# Fitting a nanobody to a tetratricopeptide repeat protein

How does a binder cover greasy side chains when charged ones sit right beside them? Nonpolar groups benefit from being hidden from water, whereas charges are costly to bury without a partner. This site on a tetratricopeptide repeat protein from Acetobacteraceae presents both, and the binder facing it is a nanobody. All structures and outcomes here are computed predictions, not measurements.

Target sequence: MNYQLSPYHRHFLFPTWIRRIRARKIIRLANQARDARQWSLATENFHEALKQVPHRYDLWVQYGHALKESGLIIDAELSYRIALHGNPECADTYLQLGHVLKLQNRLAEAKAAYQEASRLDPNLSKNI

Starting nanobody: QVQLQESGGGLVQAGGSLRLSCAASGSTSSIRVTDWDRQAPGKQRELVATINRGGLFLYADSVKGRFTISRDNAKNTVYLQMNSLKPEDTAVYYCNARGSGPGFNTRSYWGQGTQVTVSS

Predicted structure:
């Protein structure tokens, strides 16, 4: 039916060790594009990398950043939520979720995300 | 403008399966993300599953491993395959299409909902 990318649904063509090898170069390209502020290219490469290594929740955060910078704030929200699903104790990711919810004018939900960020890291609340 | 039509709900015994459909029409190219939410009697609406245009998805913990969200781009339709249904899955299920407006503005469109009832 449709192609699907998710930590919960895995239709992999290659073994894990091959997928890790393929992902290394793609991640390097994604990071280079990000550092050069080429956000559209960064999102494409992070997406391709995550097809190979969807358990890399740190990359879901980076993908979220690139999506947000590309103006795709709804997509960025989803990427941050996937990251939090795998790493639920990351205060910075809750902060970023709050920011993209605020950009969507979803202020009550943004407040809840900011509160969770502050609960996880009290020093973070000083910068909200 | 986007219009959503949910279908596929009904009455099913515990352990059974249903497939919900959310067919979108109108300005569907603006849709970035489609959610399935549910609301049981006396409870707050909760997110069940989300899928974006690129095929990224997320599930609520209560349904992971049992539900699968998917999309058919040619039909502008999002599906929720619900397997191993439990009485606690009983709810009205809503699809919600979210898209970009001008600038960072967003638009949200809701279907009217479809009832799913799971008997023990």
């Amino acid at each position: 039916m449709n192609y699907q990318l998710s930590p919960y649904h895995r239709h992999f063509l290659f073994p894990t060790w091959i997928r890790r090898i393929r992902a290394r170069k793609i991640i390097r390209l994604a990071n280079q594009a990000r550092d050069a502020r080429q956000w559209s290219l960064a999102t494409e490469n992070f997406h391709e990398a995550l097809k190979q290594v969807p358990h890399r929740y740190d990359l879901w955060v980076q993908y979220g950043h690139a999506l947000k910078e590309s103006g795709l704030i709804i997509d960025a929200e989803l990427s941050y939520r996937i990251a939090l699903h795998g790493n639920p104790e990351c205060a910075d990711t809750y902060l970023q979720l709050g920011h993209v919810l605020k950009l969507q004018n979803r202020l009550a939900e943004a407040k809840a995300a900011y509160q969770e960020a502050s609960r996880l890291d009290p020093n973070l609340s000083k910068n909200i | 403008q986007v219009q959503l039509q949910e279908s596929g709900g009904g009455l099913v015994q515990a352990g059974g399966s249903l497939r919900l459909s959310c067919a979108a029409s109108g300005s569907t190219s603006s849709i970035r993300v489609t959610d399935w939410d549910r609301q049981a009697p006396g409870k707050q609406r909760e997110l069940v599953a989300t899928i974006n245009r690129g095929g990224l998805f997320l599930y609520a913990d209560s349904v992971k491993g049992r539900f699968t969200i998917s999309r058919d781009n040619a039909k502008n339709t999002v599906y929720l395959q619900m397997n191993s249904l439990k009485p606690e899955d009983t709810a009205v299920y809503y699809c919600n299409a979210r898209g970009s407006g001008p600038g960072f503005n967003t638009r949200s469109y809701w279907g009217q909902g479809t009832q799913v009832t799971v008997s023990s």

Numbering runs sequentially along each chain, not by an antibody scheme. At the start, the nanobody's first and third binding loops, CDR1 and CDR3, gather around target Ile74 and its acidic neighbours Asp75 and Glu77. CDR2 lies against target Trp60, Leu78, Arg81 and Ile82, and reaches the target's N-terminal loop. Each round is compared with the working design, the best one so far.

## The loops around target Ile74

Round 1. Is the G99D variant a stronger binder?

Result: No, it is predicted to bind about as well, and the mutation is not kept. Binder Gly99 in CDR3 only grazes target Ile74, and aspartate does the same. The added charge seems to find neither a partner nor an obstacle.

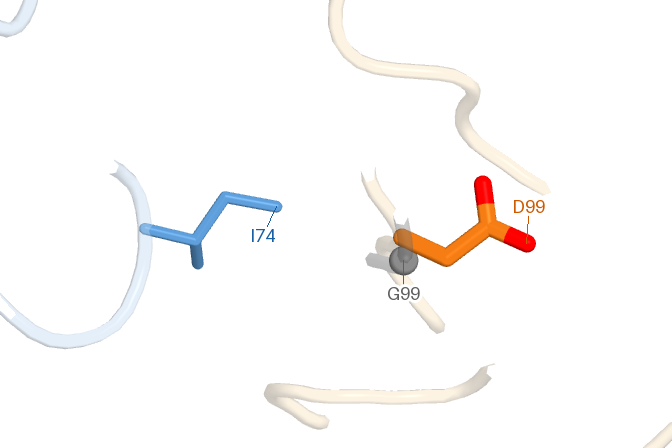
G99D beside target Ile74, with the old side chain in gray, the new one in orange and the target in blue. The close-ups each come from a single predicted structure, whose polar contacts are dashed; the text goes by what most predictions agree on, which may be fewer bonds.

Round 2. Are N52V and T106S together a favourable change for binding?

Result: No, the pair is predicted to be highly unfavourable and is dropped. Binder Asn52 in CDR2 hydrogen-bonds to target Asp75 and rests against target Leu78, while binder Thr106 in CDR3 meets target Ile74 and Gln104. Valine cannot make that hydrogen bond, and serine lacks threonine's methyl group. The variant cannot be placed reliably, and either loss could be responsible.

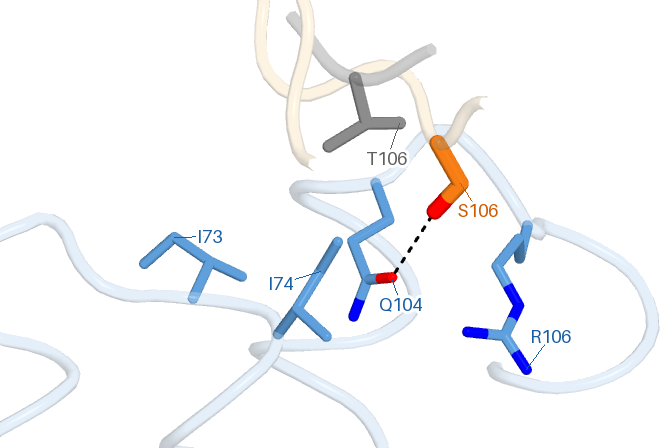
T106S with target Ile73, Ile74, Gln104 and Arg106.

Round 3. Is binding worse or better with V33W?

Result: Far worse, by prediction, so valine stays. Binder Val33 in CDR1 makes a compact nonpolar contact with target Ile74. Tryptophan is also hydrophobic but may be too large for the space, although the variant's position is too uncertain to show a clash.

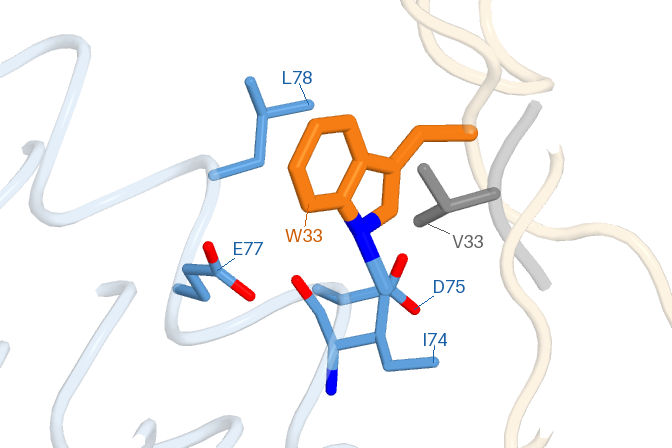
V33W with target Ile74, Asp75, Glu77 and Leu78.

Round 4. Do R32I and G54V leave the nanobody binding better or worse than the working design?

Result: Worse in the model, and neither is kept. Binder Arg32 in CDR1 lies against target Ile74 and forms a salt bridge with target Asp75; isoleucine preserves only the nonpolar contact. In CDR2, binder Gly54 brushes target His47, whereas valine finds no lasting partner, and the nanobody shifts. The lost salt bridge is a plausible cause, but the two mutations are not separated.

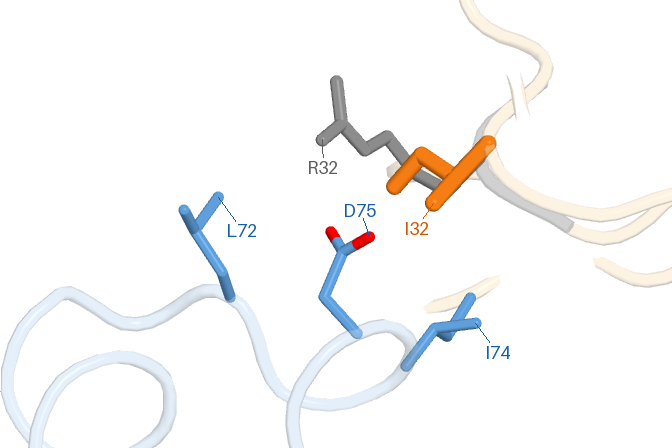
R32I with target Leu72, Ile74 and Asp75.

## The CDR2 face and its neighbouring loops

Round 5. Does L58E make a stronger binder?

Result: No, it is predicted to be a much weaker one, and leucine stays. Binder Leu58 in CDR2 nestles among target Leu78, Arg81 and Ile82. Glutamate might seem a good match for the arginine, but no dependable arrangement emerges. Burying a charge beside the two hydrophobic residues probably costs more than a salt bridge could repay.

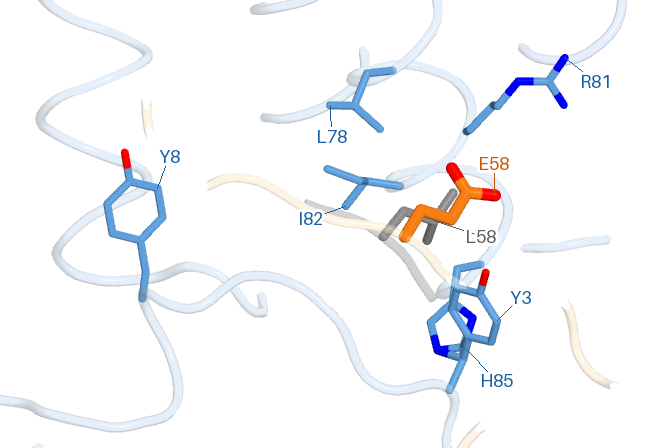
L58E with target residues including Leu78, Arg81 and Ile82.

Round 6. Is F57H combined with R98A favourable for binding?

Result: No, it is computed to be unfavourable and is set aside. Binder Phe57 in CDR2 lies along target Gln4, Leu5 and Ser6. Binder Arg98 in CDR3 touches target Ile74 and pairs with target Glu77, though it also sits near the positive charge of target Arg106. Histidine is a smaller, more polar ring, and alanine cannot form the salt bridge. With no trustworthy placement, their shares of the loss are unknown.

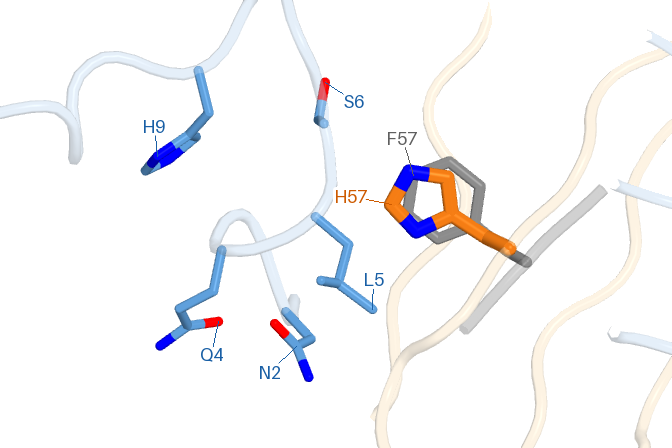
F57H with target residues including Gln4, Leu5 and Ser6.

Round 7. Is binding worse or better with N52F and G54L?

Result: Worse, according to the prediction, so both are dropped. The mutations replace binder Asn52, which hydrogen-bonds to target Asp75, and binder Gly54, which skims target His47, with bulky nonpolar residues. Crowding or an unpartnered aspartate could explain the outcome, but the new contacts cannot be established.

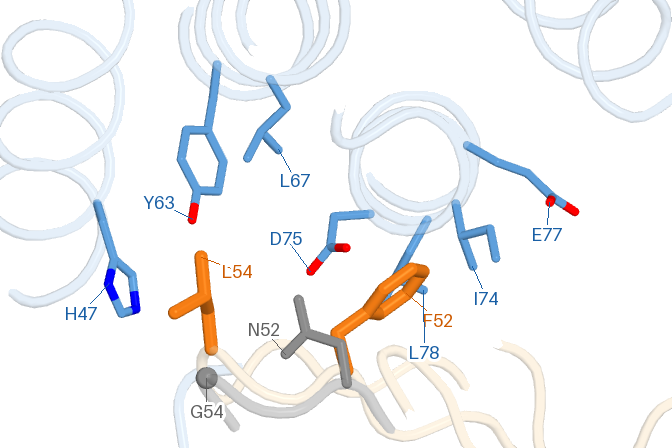
N52F and G54L laid onto the earlier design's pose, near target residues including His47, Asp75 and Leu78.

Round 8. Does T106W leave binding better or worse than in the working design?

Result: Predicted binding is worse, and threonine remains. Binder Thr106 fits against target Ile74 and Gln104. A large indole ring may not fit where this short side chain does, though the model gives no clear picture of the altered complex.

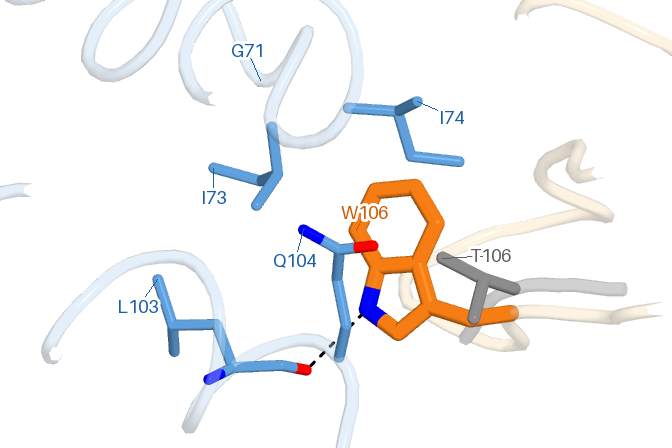
T106W with target Gly71, Ile73, Ile74, Leu103 and Gln104.

Round 9. Is the variant with L56P and F57Y a stronger binder?

Result: No, it is expected to be far weaker and is discarded. Binder Leu56 in CDR2 leans on target Trp60, next to where binder Phe57 meets the target's N-terminal loop. Proline restricts the backbone, and tyrosine adds a hydroxyl that needs room and a polar partner. The variant has no reliable docking position, and this round alone cannot say which mutation is at fault.

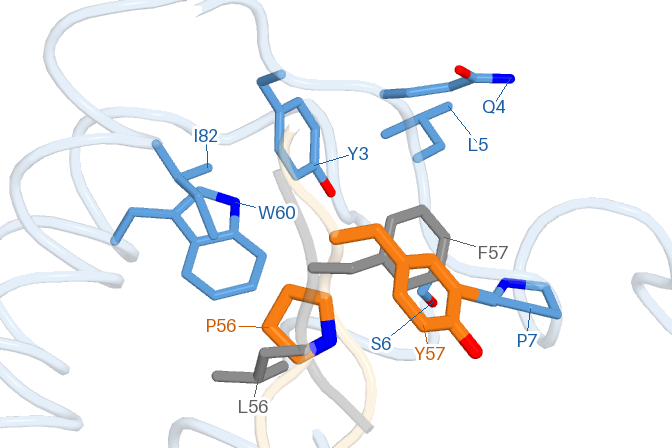
L56P and F57Y with target residues including Gln4, Leu5, Ser6 and Trp60.

Round 10. Do R32M and L58Q together favour binding?

Result: No, they are predicted to be very unfavourable, and neither is kept. Methionine cannot reproduce the salt bridge from binder Arg32 to target Asp75. Glutamine puts a polar amide where binder Leu58 meets target Leu78, Arg81 and Ile82. Both changes echo earlier losses, although the variant's own contacts are unresolved.

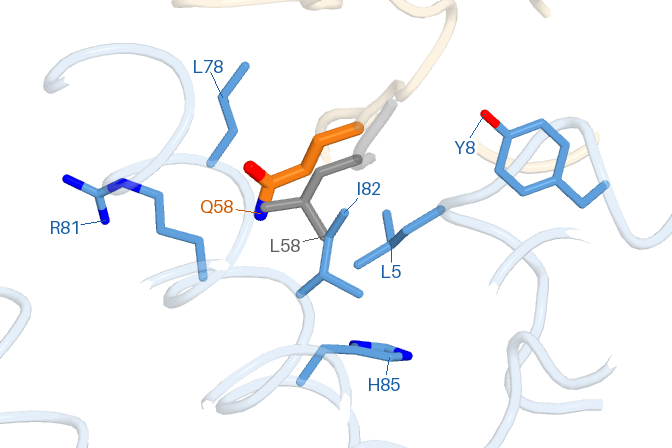
L58Q with target residues including Leu78, Arg81 and Ile82.

Round 11. Is binding worse or better with N52S and L56P?

Result: Far better in the model, and this becomes the working design. Binder Ser52 gives up asparagine's hydrogen bond and only skims target Asp75 and Leu78. Binder Pro56 keeps leucine's contact with target Trp60 and adds target Tyr3. As the nanobody shifts, its Gly54 backbone hydrogen-bonds to target His47, and its Phe57 reaches target Asn2 and Tyr3.

A smaller side chain and a stiffer loop may together let CDR2 settle more closely, but neither mutation can be credited alone. Proline is evidently acceptable here, so the loss in round 9 may reflect the tyrosine, or a need for serine alongside the proline.

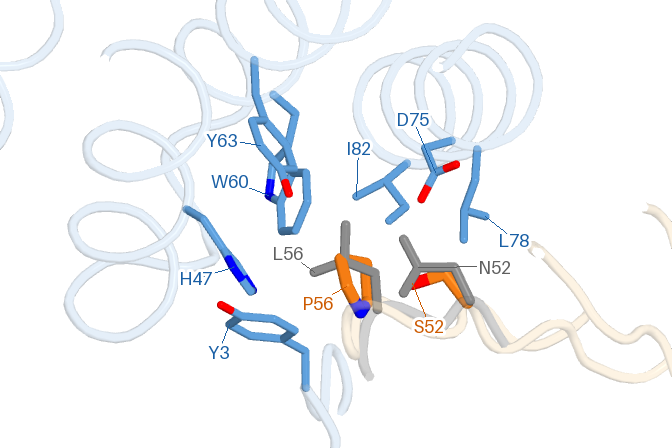
N52S and L56P with target residues including Tyr3, His47, Trp60, Asp75 and Leu78.

Round 12. Do R32Y and G55S leave binding better or worse than in the working design?

Result: Worse, as computed, so the pair is dropped. Binder Tyr32 touches and hydrogen-bonds to target Asp75, replacing arginine's salt bridge and its contact with target Ile74. Binder Ser55 in CDR2 loses glycine's faint contact with target Met1 and Tyr3.

The nanobody moves, so that its Arg53 pairs with target Asp75 and its Phe57 meets target Leu78 and Ile82. However, binder Gly54 loses its bond to target His47, and binder Pro56 leaves target Tyr3 and Trp60. The gains apparently fail to cover the losses.

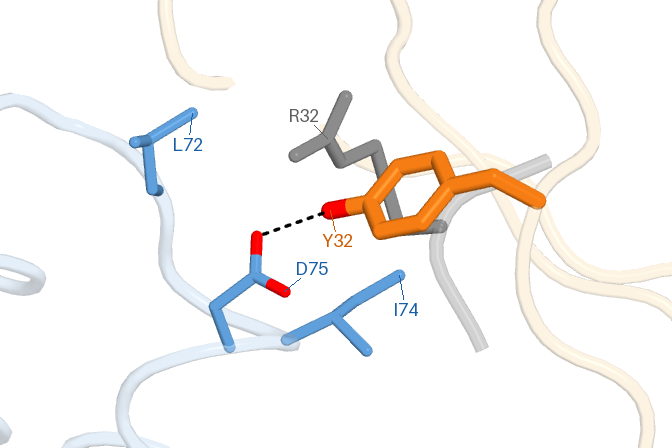
R32Y with target Leu72, Ile74 and Asp75.

## CDR3 and the target helix

Round 13. Is the G99A variant a stronger binder?

Result: Yes, it is predicted to be stronger, and G99A joins the working design. Like glycine, binder Ala99 hardly reaches target Ile74, so local contacts do not explain the gain. The nanobody shifts: its Arg32 settles against target Asp75, its Phe57 trades target Asn2 and Tyr3 for Ser6 and Tyr8, and its Pro56 leaves target Tyr3. Alanine may act indirectly by limiting the flexibility of CDR3, although aspartate gives no such benefit in the starting design.

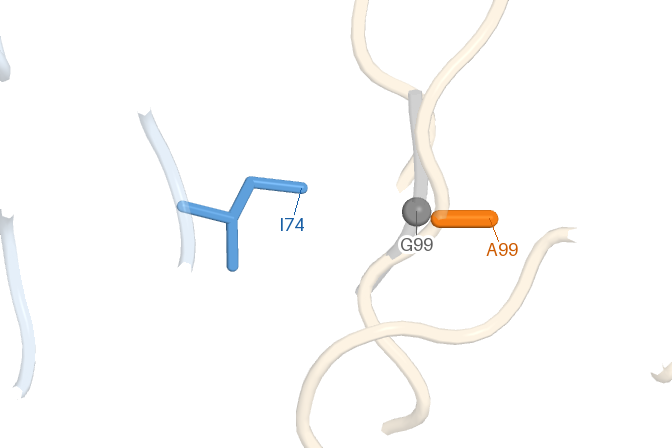
G99A beside target Ile74.

Round 14. Are S100Q and P102A a favourable change?

Result: Yes, the prediction is favourable, and both CDR3 mutations are carried forward. Binder Ser100 only brushes target Ile74, whereas the longer glutamine hydrogen-bonds to the backbone of target Gly71 and Ile73. Binder position 102 has no persistent target contact as either proline or alanine. The new bonds offer an explanation, but an effect of P102A on loop shape cannot be excluded.

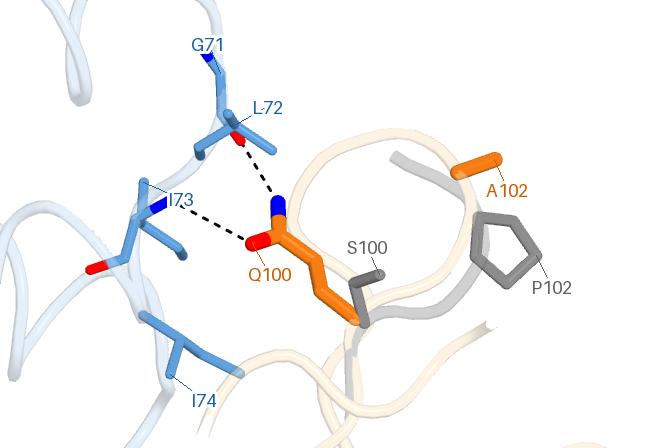
S100Q and P102A with target Gly71, Leu72, Ile73 and Ile74.

Round 15. Is binding worse or better with V33D and L58M?

Result: Modelled binding is far worse, and the working design stands. Aspartate brings a charge to where binder Val33 touches target Ile74, near the acidic target residues Asp75 and Glu77. Methionine stays nonpolar but changes the shape that binder Leu58 presents to target Tyr8, Leu78, Arg81, Ile82 and His85. Chemistry makes aspartate the likelier culprit, but it is not tested alone, and the complex cannot be modelled with confidence.

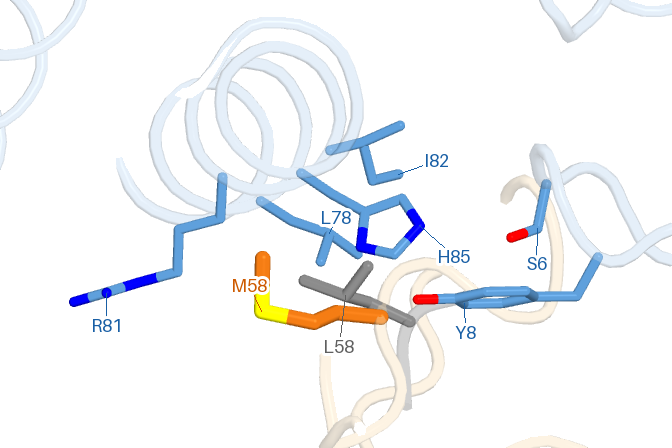
L58M laid onto the earlier design's pose, with target Ser6, Tyr8, Leu78, Arg81, Ile82 and His85.

Round 16. Does R98M leave the nanobody binding better or worse than the working design?

Result: Far worse, by prediction, so arginine stays. Binder Met98 still touches target Ile74 but loses the salt bridge to target Glu77. The nanobody shifts, losing the close fit of its Arg32 against target Asp75, the bond from its Gly54 to target His47, and the contact of its Phe57 with target Ser6. The salt bridge probably helps orient the whole binder, outweighing any repulsion from target Arg106. That reading also fits round 6, which includes R98A.

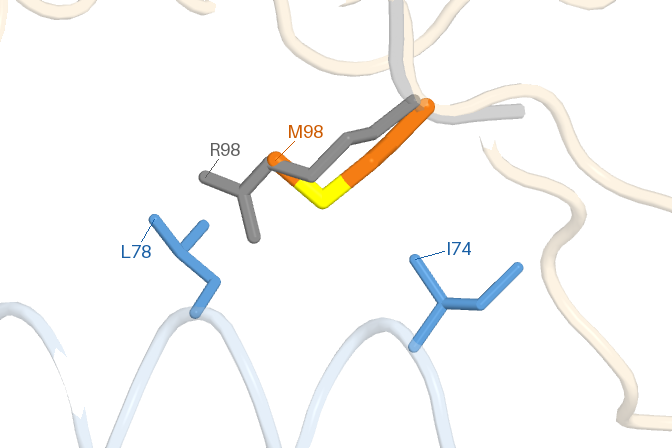
R98M with target Ile74 and Leu78, with the old binder laid onto the new pose.

## The interface as a whole

The best design carries N52S, L56P, G99A, S100Q and P102A. It is predicted to bind far better than the starting nanobody, and its interface is modelled with confidence.

Final sequence: QVQLQESGGGLVQAGGSLRLSCAASGSTSSIRVTDWDRQAPGKQRELVATISRGGPFLYADSVKGRFTISRDNAKNTVYLQMNSLKPEDTAVYYCNARAQGAGFNTRSYWGQGTQVTVSS

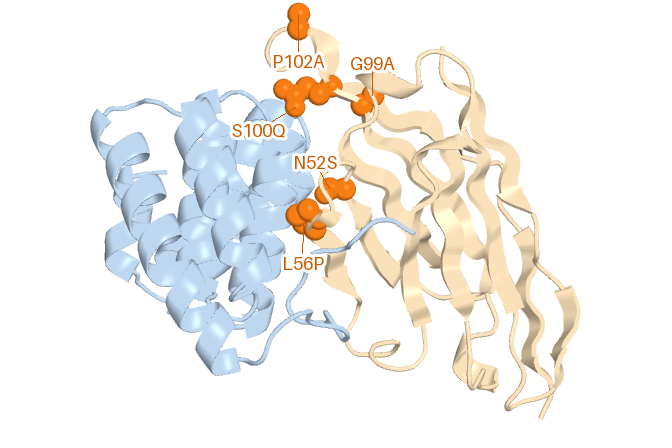
The final complex, with the target in pale blue, the binder in pale orange and the side chains that differ from the start as orange spheres.

What does this target want from a binder? Around target Ile74, the predictions favour compact, uncharged side chains such as binder Val33 and Thr106. Beside them, binder Arg32 and Arg98 suit the mixed surface, covering the isoleucine while pairing with target Asp75 and Glu77 respectively. CDR3 fares best with Ala99 and with Gln100, introduced alongside Ala102, reaching the target backbone. Binder Phe104 adds an aromatic contact, though no round tests it.

In CDR2, the predictions favour hydrophobic Leu58 against target Leu78 and Ile82, aromatic Phe57 along the target's N-terminal loop, and small Ser52 combined with Pro56, which rests on target Trp60. Binder Gly54 and Gly55 contribute backbone hydrogen bonds to target His47 and Leu5 respectively.

The predictions argue against tryptophan at binder position 33 or 106, a negative charge at 58, and loss of the positive charge at 98. Replacing binder Arg32, Gly54 or Phe57 also looks risky, although that evidence comes only from paired mutations.